# Substitutions in a minibinder against a hemerythrin-like protein

The target is a hemerythrin-like metal-binding protein from Chrysiogenaceae.

Target sequence: MARWNIPECQWSDELLTHNESIDAQHRELVKRMGQCIASLNAPHEFSFEEELEILDLVVFLLDYVIAHFSHEERIMIESDFPDFLSHRIAHSYYITRLVEFKNRFKQEGFNEGLAEVFHREIVEWLVNHIKYDDRRIASWSQSGVAHKPSPRHL

Starting binder: MPKLSKEDIKKIVAVMAEYRPDVTEEDVVNLVNQFGEDEDPDEVVEEILEMAEEVKKGKGLEEIIKLLR

The two are predicted to dock like this:
């Protein structure tokens, strides 16, 4: 029985944005998240070596999150997405929380408080972001209409 | 969501309006809803304003990569 019961993160069609490149990247995010969850749910206390392996998986996830968010931001800039600043702030917040999780895990070892943080702030946040916020990017870019630039751009 | 004062919400609106003139208080509330409920409101305001400044300066996500070490 798993020592922690972090719910699985599985792909479902409700996550589709119908933008091919974004959807491919979302599938990879879900896969890497699942690897972290499976390792964190191990039925025993972690040895030092296991902690390092899990931290490597967290870095592997973080690297892809950064690449994926950078791709979306390029799409948003190229399509003149009206909520770019808000979306970028959300991206930066998530990256900060994931880095903070990694650092706390390294400092404290894994514990019930960190399991709750991982589930709510890392897993659920990203799934909701994909469902609700990233879909708006795909919908906007597929409209085929360039919107006029913000007047504050010189 | 963290409970920001109306004054703080208006401050964030003013900063974000430099980027998108039609931003509303509702837009800011929706953004703040993405922050954890237990976060200190003053820290949330500071974080949002700092991130907005980073975007104005053209900073990418590279600044955050340094934290991976």
């Amino acid at each position: 029985m798993a020592r922690w019961n972090i719910p699985e993160c599985q792909w479902s069609d409700e996550l589709l944005t119908h933008n091919e490149s974004i959807d491919a990247q979302h599938r990879e995010l879900v896969k890497r998240m699942g690897q972290c969850i499976a390792s964190l749910n191990a039925p025993h206390e972690f040895s030092f070596e296991e902690e390092l392996e899990i931290l490597d998986l967290v870095v592997f996830l973080l690297d892809y999150v950064i690449a994926h968010f950078s791709h979306e931001e390029r799409i948003m800039i190229e399509s003149d997405f009206p909520d770019f600043l808000s979306h970028r702030i959300a991206h930066s917040y998530y990256i900060t929380r994931l880095v903070e999780f990694k650092n706390r895990f390294k400092q404290e070892g894994f514990n019930e408080g960190l399991a709750e943080v991982f589930h709510r702030e890392i897993v659920e946040w990203l799934v909701n972001h994909i469902k609700y916020d990233d879909r708006r990017i795909a919908s906007w870019s597929q409209s085929g209409v360039a919107h006029k630039p913000s007047p504050r751009h010189l | 969501m963290p409970k920001l004062s109306k004054e703080d919400i208006k401050k964030i609106v003013a900063v974000m309006a430099e980027y998108r003139p039609d931003v509303t208080e509702e837009d800011v509330v929706n953004l703040v809803n993405q922050f954890g409920e237990d976060e200190d409101p003053d820290e949330v305001v500071e974080e949002i304003l700092e991130m907005a400044e980073e975007v104005k300066k053209g900073k990418g996500l590279e600044e955050i990569i340094k934290l991976l070490r």

All structures and outcomes here are computed predictions, and none has been tested experimentally.

## Ala17→Leu + Glu47→Lys + Leu61→Phe

If you make these substitutions in the starting binder, predicted binding stays about the same. Phe61 keeps the leucine's contacts with target Phe69, Arg88 and Ile95 and adds Glu73, His91 and Ser92. Lys47 gives up a salt bridge to target Arg97, and position 17 stays off the interface. A gain and a loss may be cancelling. The starting binder remains the parent sequence.

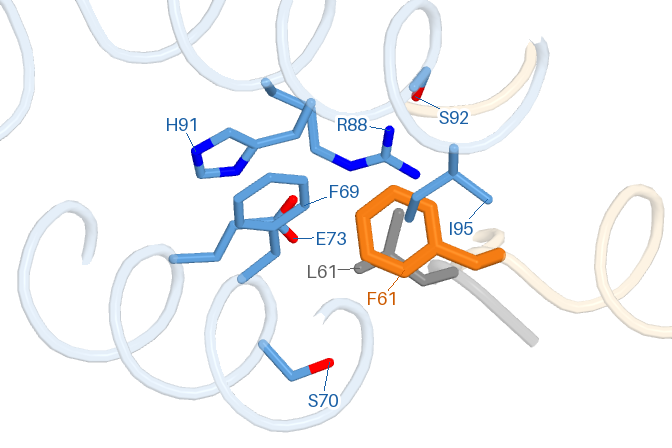
Leu61→Phe beside target Phe69, Arg88 and Ile95, with the old side chain gray, the new one orange and target residues blue. Throughout, dashed lines are the polar contacts of just the one model drawn; the description keeps to bonds found in a majority of the models.

## Glu39→Asp + Met51→Leu

This pair seems to diminish predicted affinity and is dropped. The shorter Asp39, in a binder loop, still pairs with target Arg97 but loses its hydrogen bond and packing with Tyr93. Leu51, in binder helix 3, also lets go of that tyrosine, so either substitution could be responsible.

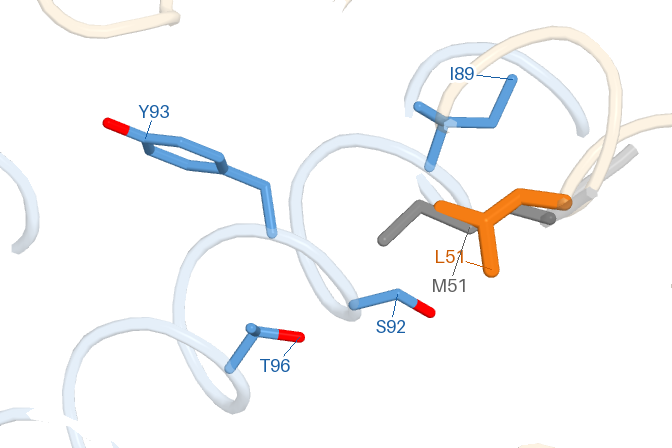
Met51→Leu with target Ile89, Ser92 and Tyr93.

## Asp27→Asn + Asn33→Ser

Probably, this variant binds more tightly, going by the prediction, and it becomes the parent sequence. In binder helix 2, Asn27 rests against target Asp83, where the aspartate made no lasting contact. Removing a negative charge beside a carboxylate plausibly helps. However, Ser33 arrives too, though it contacts nothing steadily, and binder Arg20 switches its salt bridge from target Asp83 to Asp80.

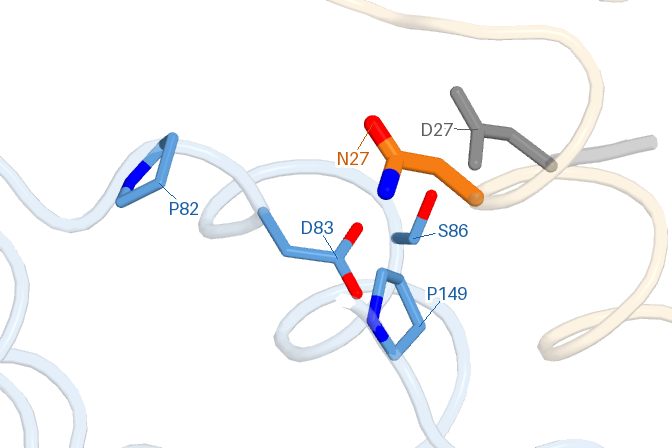
Asp27→Asn near target Pro82, Asp83 and Ser86.

## Arg20→Asp + Asp42→Glu + Ile65→Ala

Flag on this trio: a predicted affinity gain, so all three carry forward. The contacts don't readily explain it. Binder loop residue 20 loses its salt bridge to target Asp80, its hydrogen bond to the Phe81 backbone and its contact with Phe84, keeping only Leu85. Ala65 merely grazes target Ile66, which the isoleucine packed against, and position 42 stays off the interface. Binder Leu61 does pick up target His91.

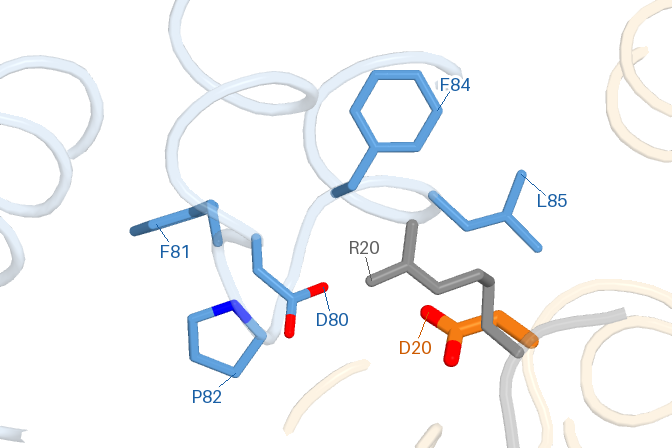
Arg20→Asp with target Asp80, Phe81, Phe84 and Leu85.

## Asn27→Gln + Gln34→Val

If you make this pair, modelled binding more or less stays put, and the parent sequence is kept. Gln27 adds a hydrogen bond to target Asp83, while binder Asn30 loses one to target Asp133. Val34 reaches target Arg152 and retains the hydrogen bond to Trp125, which uses the binder's backbone and so needs no glutamine.

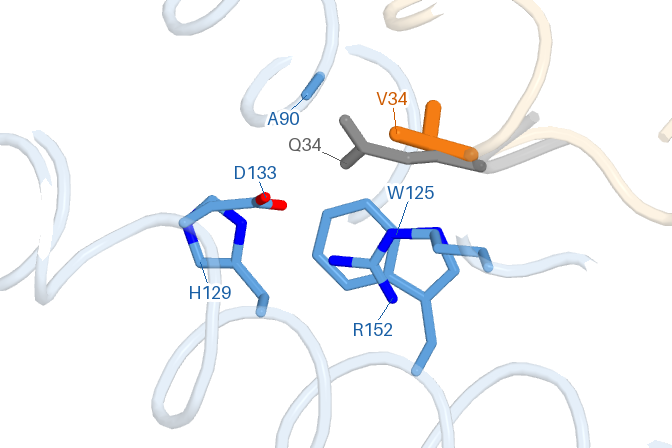
Gln34→Val beside target Trp125 and Arg152.

## Leu31→Val + Glu47→Arg + Met51→Leu

Together these seem to diminish predicted affinity sharply, and none is kept. In binder helix 2, the smaller Val31 holds target Ser86 but loses Ile89 and Ala90. Arg47 finds target Glu100, yet puts a positive charge beside Arg97, formerly its position's salt-bridge partner. Leu51 keeps the methionine's contacts this time, so lost packing at 31 and repulsion at 47 are the likelier causes.

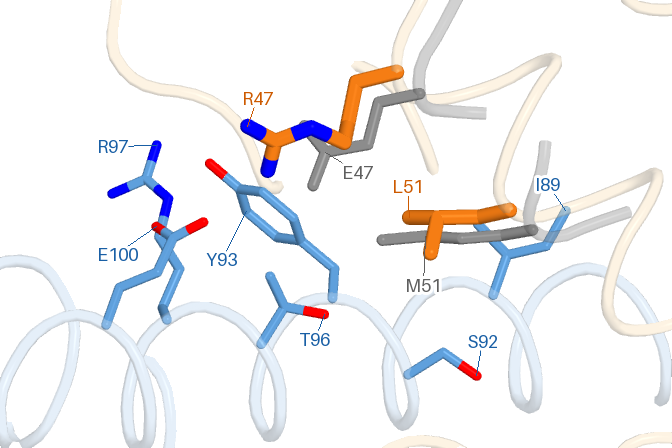
Met51→Leu and Glu47→Arg with target Tyr93, Arg97 and Glu100.

## Phe35→His + Glu47→Val

This pair probably leaves the binder far weaker in predicted binding, and it is discarded. In the parent sequence, Phe35 lies against target Tyr93 and Glu47 pairs with target Arg97. The variant cannot be placed reliably on the target, so disruption of those neighbouring contacts is only an inference.

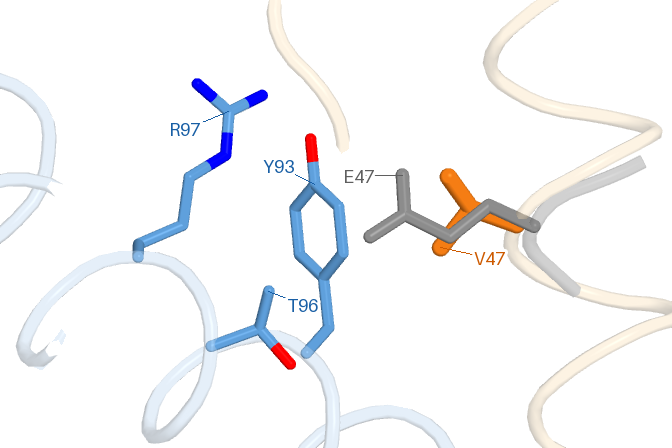
Glu47→Val with target Tyr93, Thr96 and Arg97.

## Val32→Ile + Arg69→Gln

Flag on this pair: a computed gain in affinity, making it the new parent sequence. The binder's last residue trades a salt bridge with target Asp63 for packing against Val99 and Lys102, plus a hydrogen bond to that lysine. A neutral amide should sit more comfortably near lysine than arginine would. Position 32 has no stable target contact either way, but an effect within the binder is possible.

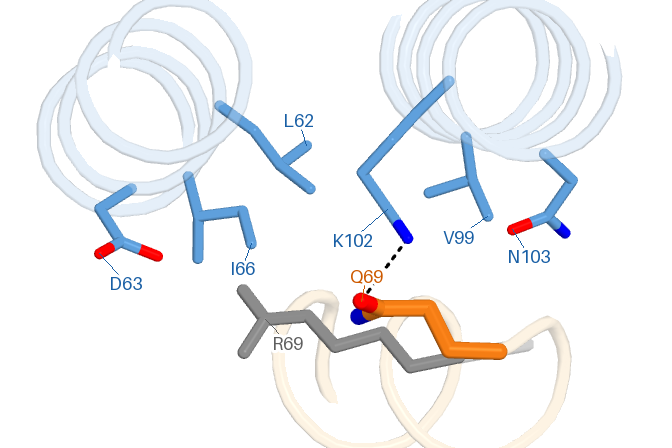
Arg69→Gln near target Asp63, Val99 and Lys102.

## Asp20→Asn + Glu47→Leu + Leu61→Gln

If you make these three, predicted binding goes down a long way, so the parent sequence stands. Gln61, in binder helix 4, hydrogen-bonds to target Glu73, Arg88 and Ser92 but loses the Phe69 and His91 rings. Those bonds may not repay the cost of stripping water from an amide. Leu47 also forfeits the salt bridge to target Arg97, while Asn20 moves from target Leu85 to Pro82 and Arg152.

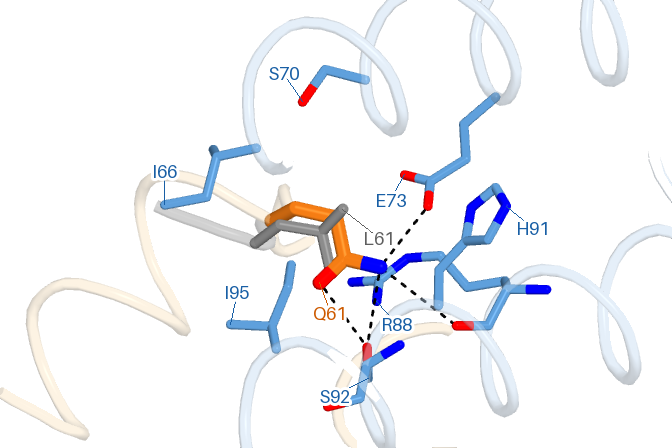
Leu61→Gln among target Glu73, Arg88, Ser92 and Ile95.

## Leu31→Ala + Glu47→Met

This variant seems to lower computed affinity and is set aside. Ala31 reaches only target Ser86, losing Ile89 and Ala90. Uncharged Met47 brushes target Tyr93 and Thr96 instead of pairing with Arg97. Either loss could account for the drop.

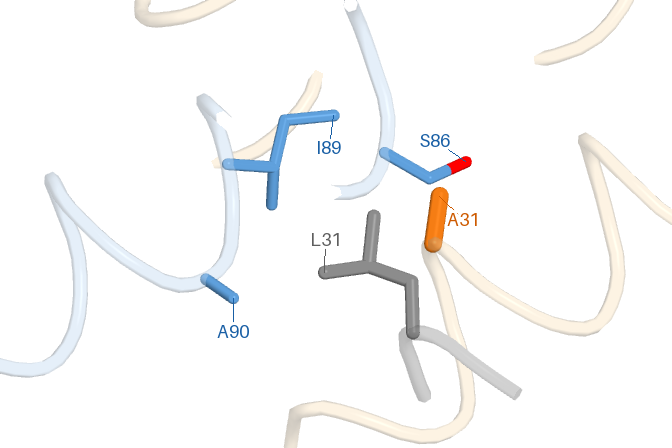
Leu31→Ala with target Ser86, Ile89 and Ala90.

## Tyr19→Trp + Val28→Gln

Probably, these leave the binder holding much less tightly, as modelled, and neither is kept. Trp19, in binder helix 1, adds target Phe84 to its Leu85 contact, and position 28 skims target Ser86 before and after. Elsewhere, binder Asp20, Asn27 and Leu68 lose contacts. The larger side chains may shift the binder, but the contacts hardly explain so big a drop.

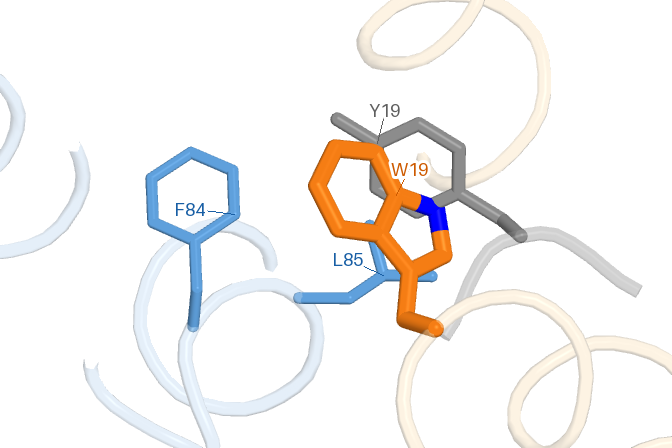
Tyr19→Trp beside target Phe84 and Leu85, with the old binder laid onto the new pose.

## Val13→Leu + Glu39→Met

Flag on this pair: a predicted affinity loss, leaving the parent sequence unchanged. Met39 touches target Tyr93 but cannot replace the glutamate's hydrogen bond to it or its salt bridge to Arg97. Position 13 stays off the interface, which makes those polar losses the likelier explanation.

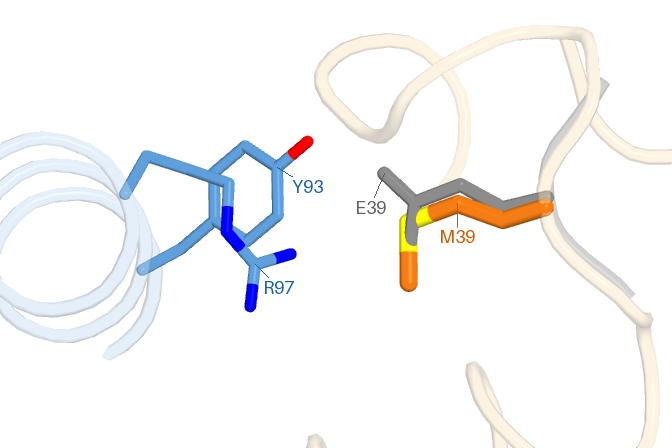
Glu39→Met with target Tyr93 and Arg97.

## Gln34→Gly + Met51→Tyr

If you make both, expected binding stays about level, and neither carries forward. Gly34 loses packing against target Trp125 but keeps the backbone hydrogen bond. Tyr51 covers target Ile89, Ser92 and Tyr93 as methionine does, and adds a hydrogen bond to Thr96. That may be offset by binder Gly36 losing its bond to target Tyr93.

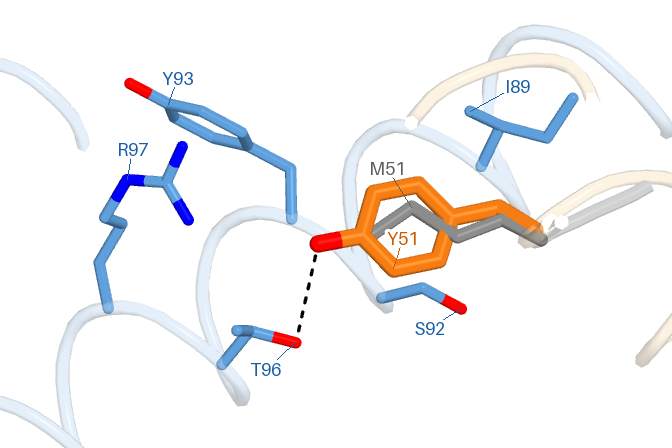
Met51→Tyr beside target Ile89, Ser92, Tyr93 and Thr96.

## Val23→Ile + Val28→Pro + Glu62→Ile

This trio seems to cut predicted affinity severely and is dropped. The original residues only graze target Leu85, Ser86 and Ile66, respectively, and the variant gives no dependable bound structure. Proline lacks a backbone amide hydrogen and could disrupt binder helix 2, though its effect is not isolated.

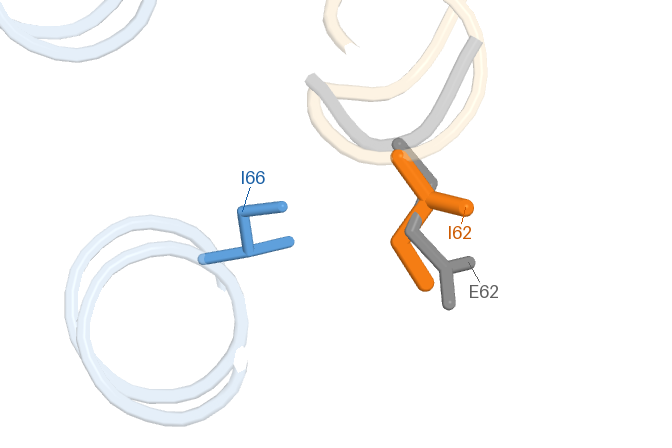
Glu62→Ile with target Ile66.

## Pro21→Ser + Val23→Phe + Glu47→Tyr

Probably, this variant binds less tightly, according to the prediction, so the parent sequence stays. Tyr47 hydrogen-bonds to target Thr96 and the backbone of Ser92 and Tyr93, at the expense of the Arg97 salt bridge. In the binder's loop, Phe23 gains target Ser86, while Ser21 loses the proline's contact with target Arg152. Binder Met51 also slips off target Tyr93. The new contacts apparently fail to cover the losses.

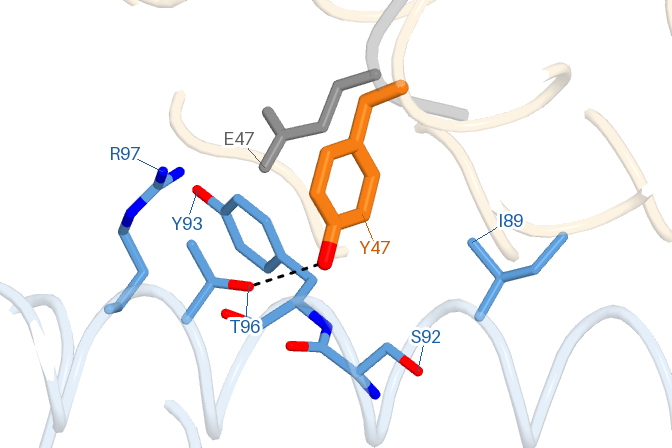
Glu47→Tyr near target Ser92, Tyr93, Thr96 and Arg97.

## Gln34→Ala + Ala52→Val

Flag on this pair: little predicted change in affinity, and it is not adopted. Ala34 preserves both the packing and the backbone hydrogen bond with target Trp125, again suggesting that glutamine is dispensable. Binder position 52 only brushes target Ile89 with either side chain.

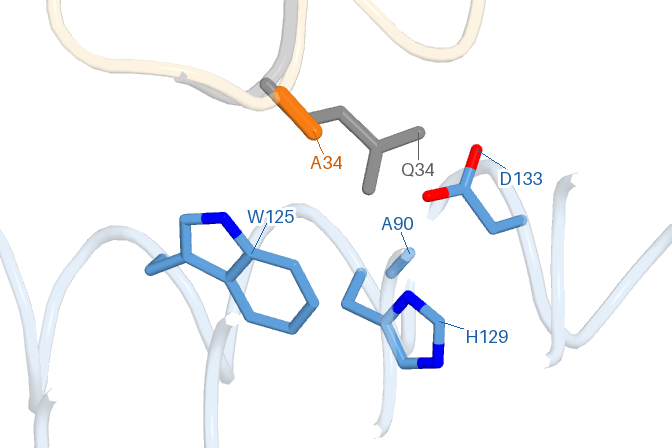
Gln34→Ala with target Ala90, Trp125 and His129.

## What this target wants from a binder

The best design is predicted to bind far better than the start. It carries Arg20→Asp + Asp27→Asn + Val32→Ile + Asn33→Ser + Asp42→Glu + Ile65→Ala + Arg69→Gln.

Final sequence: MPKLSKEDIKKIVAVMAEYDPDVTEENVVNLISQFGEDEDPEEVVEEILEMAEEVKKGKGLEEIAKLLQ

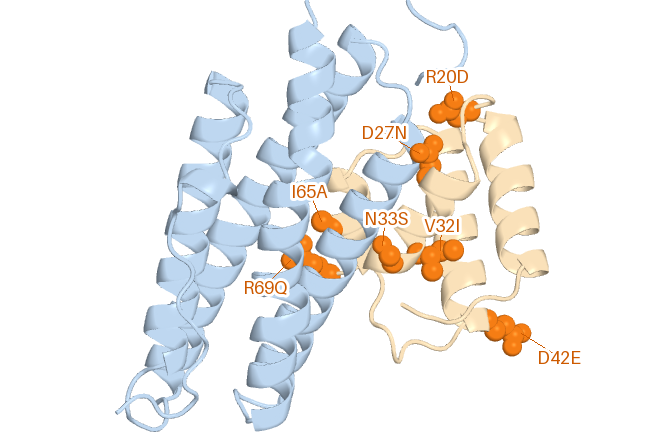
The final complex, with the target pale blue, the binder pale orange and side chains that differ from the start as orange spheres.

The predictions favor sizeable hydrophobic side chains along the target helix that runs from Leu85 through Tyr93 and Ile95, supplied by binder Leu31, Phe35, Met51 and Leu61. Tyrosine at 51 and phenylalanine at 61 appear tolerated. Position 34 accepts several smaller residues, apparently because it bonds to target Trp125 through its backbone.

They also favor glutamates at binder positions 39 and 47, facing target Arg97. Every variant replacing either fares worse, except the one combining Lys47 with Leu17 and Phe61. Neutral amides look suitable at binder position 27, beside target Asp83, and at 69, beside target Lys102.

Since substitutions always come in groups here, these preferences are inferences. With that caveat, the predictions argue against shrinking binder Leu31, putting leucine at 51, making 35 or 61 polar, or placing glutamine or proline at 28. They also discourage trading established packing and salt bridges for extra hydrogen bonds.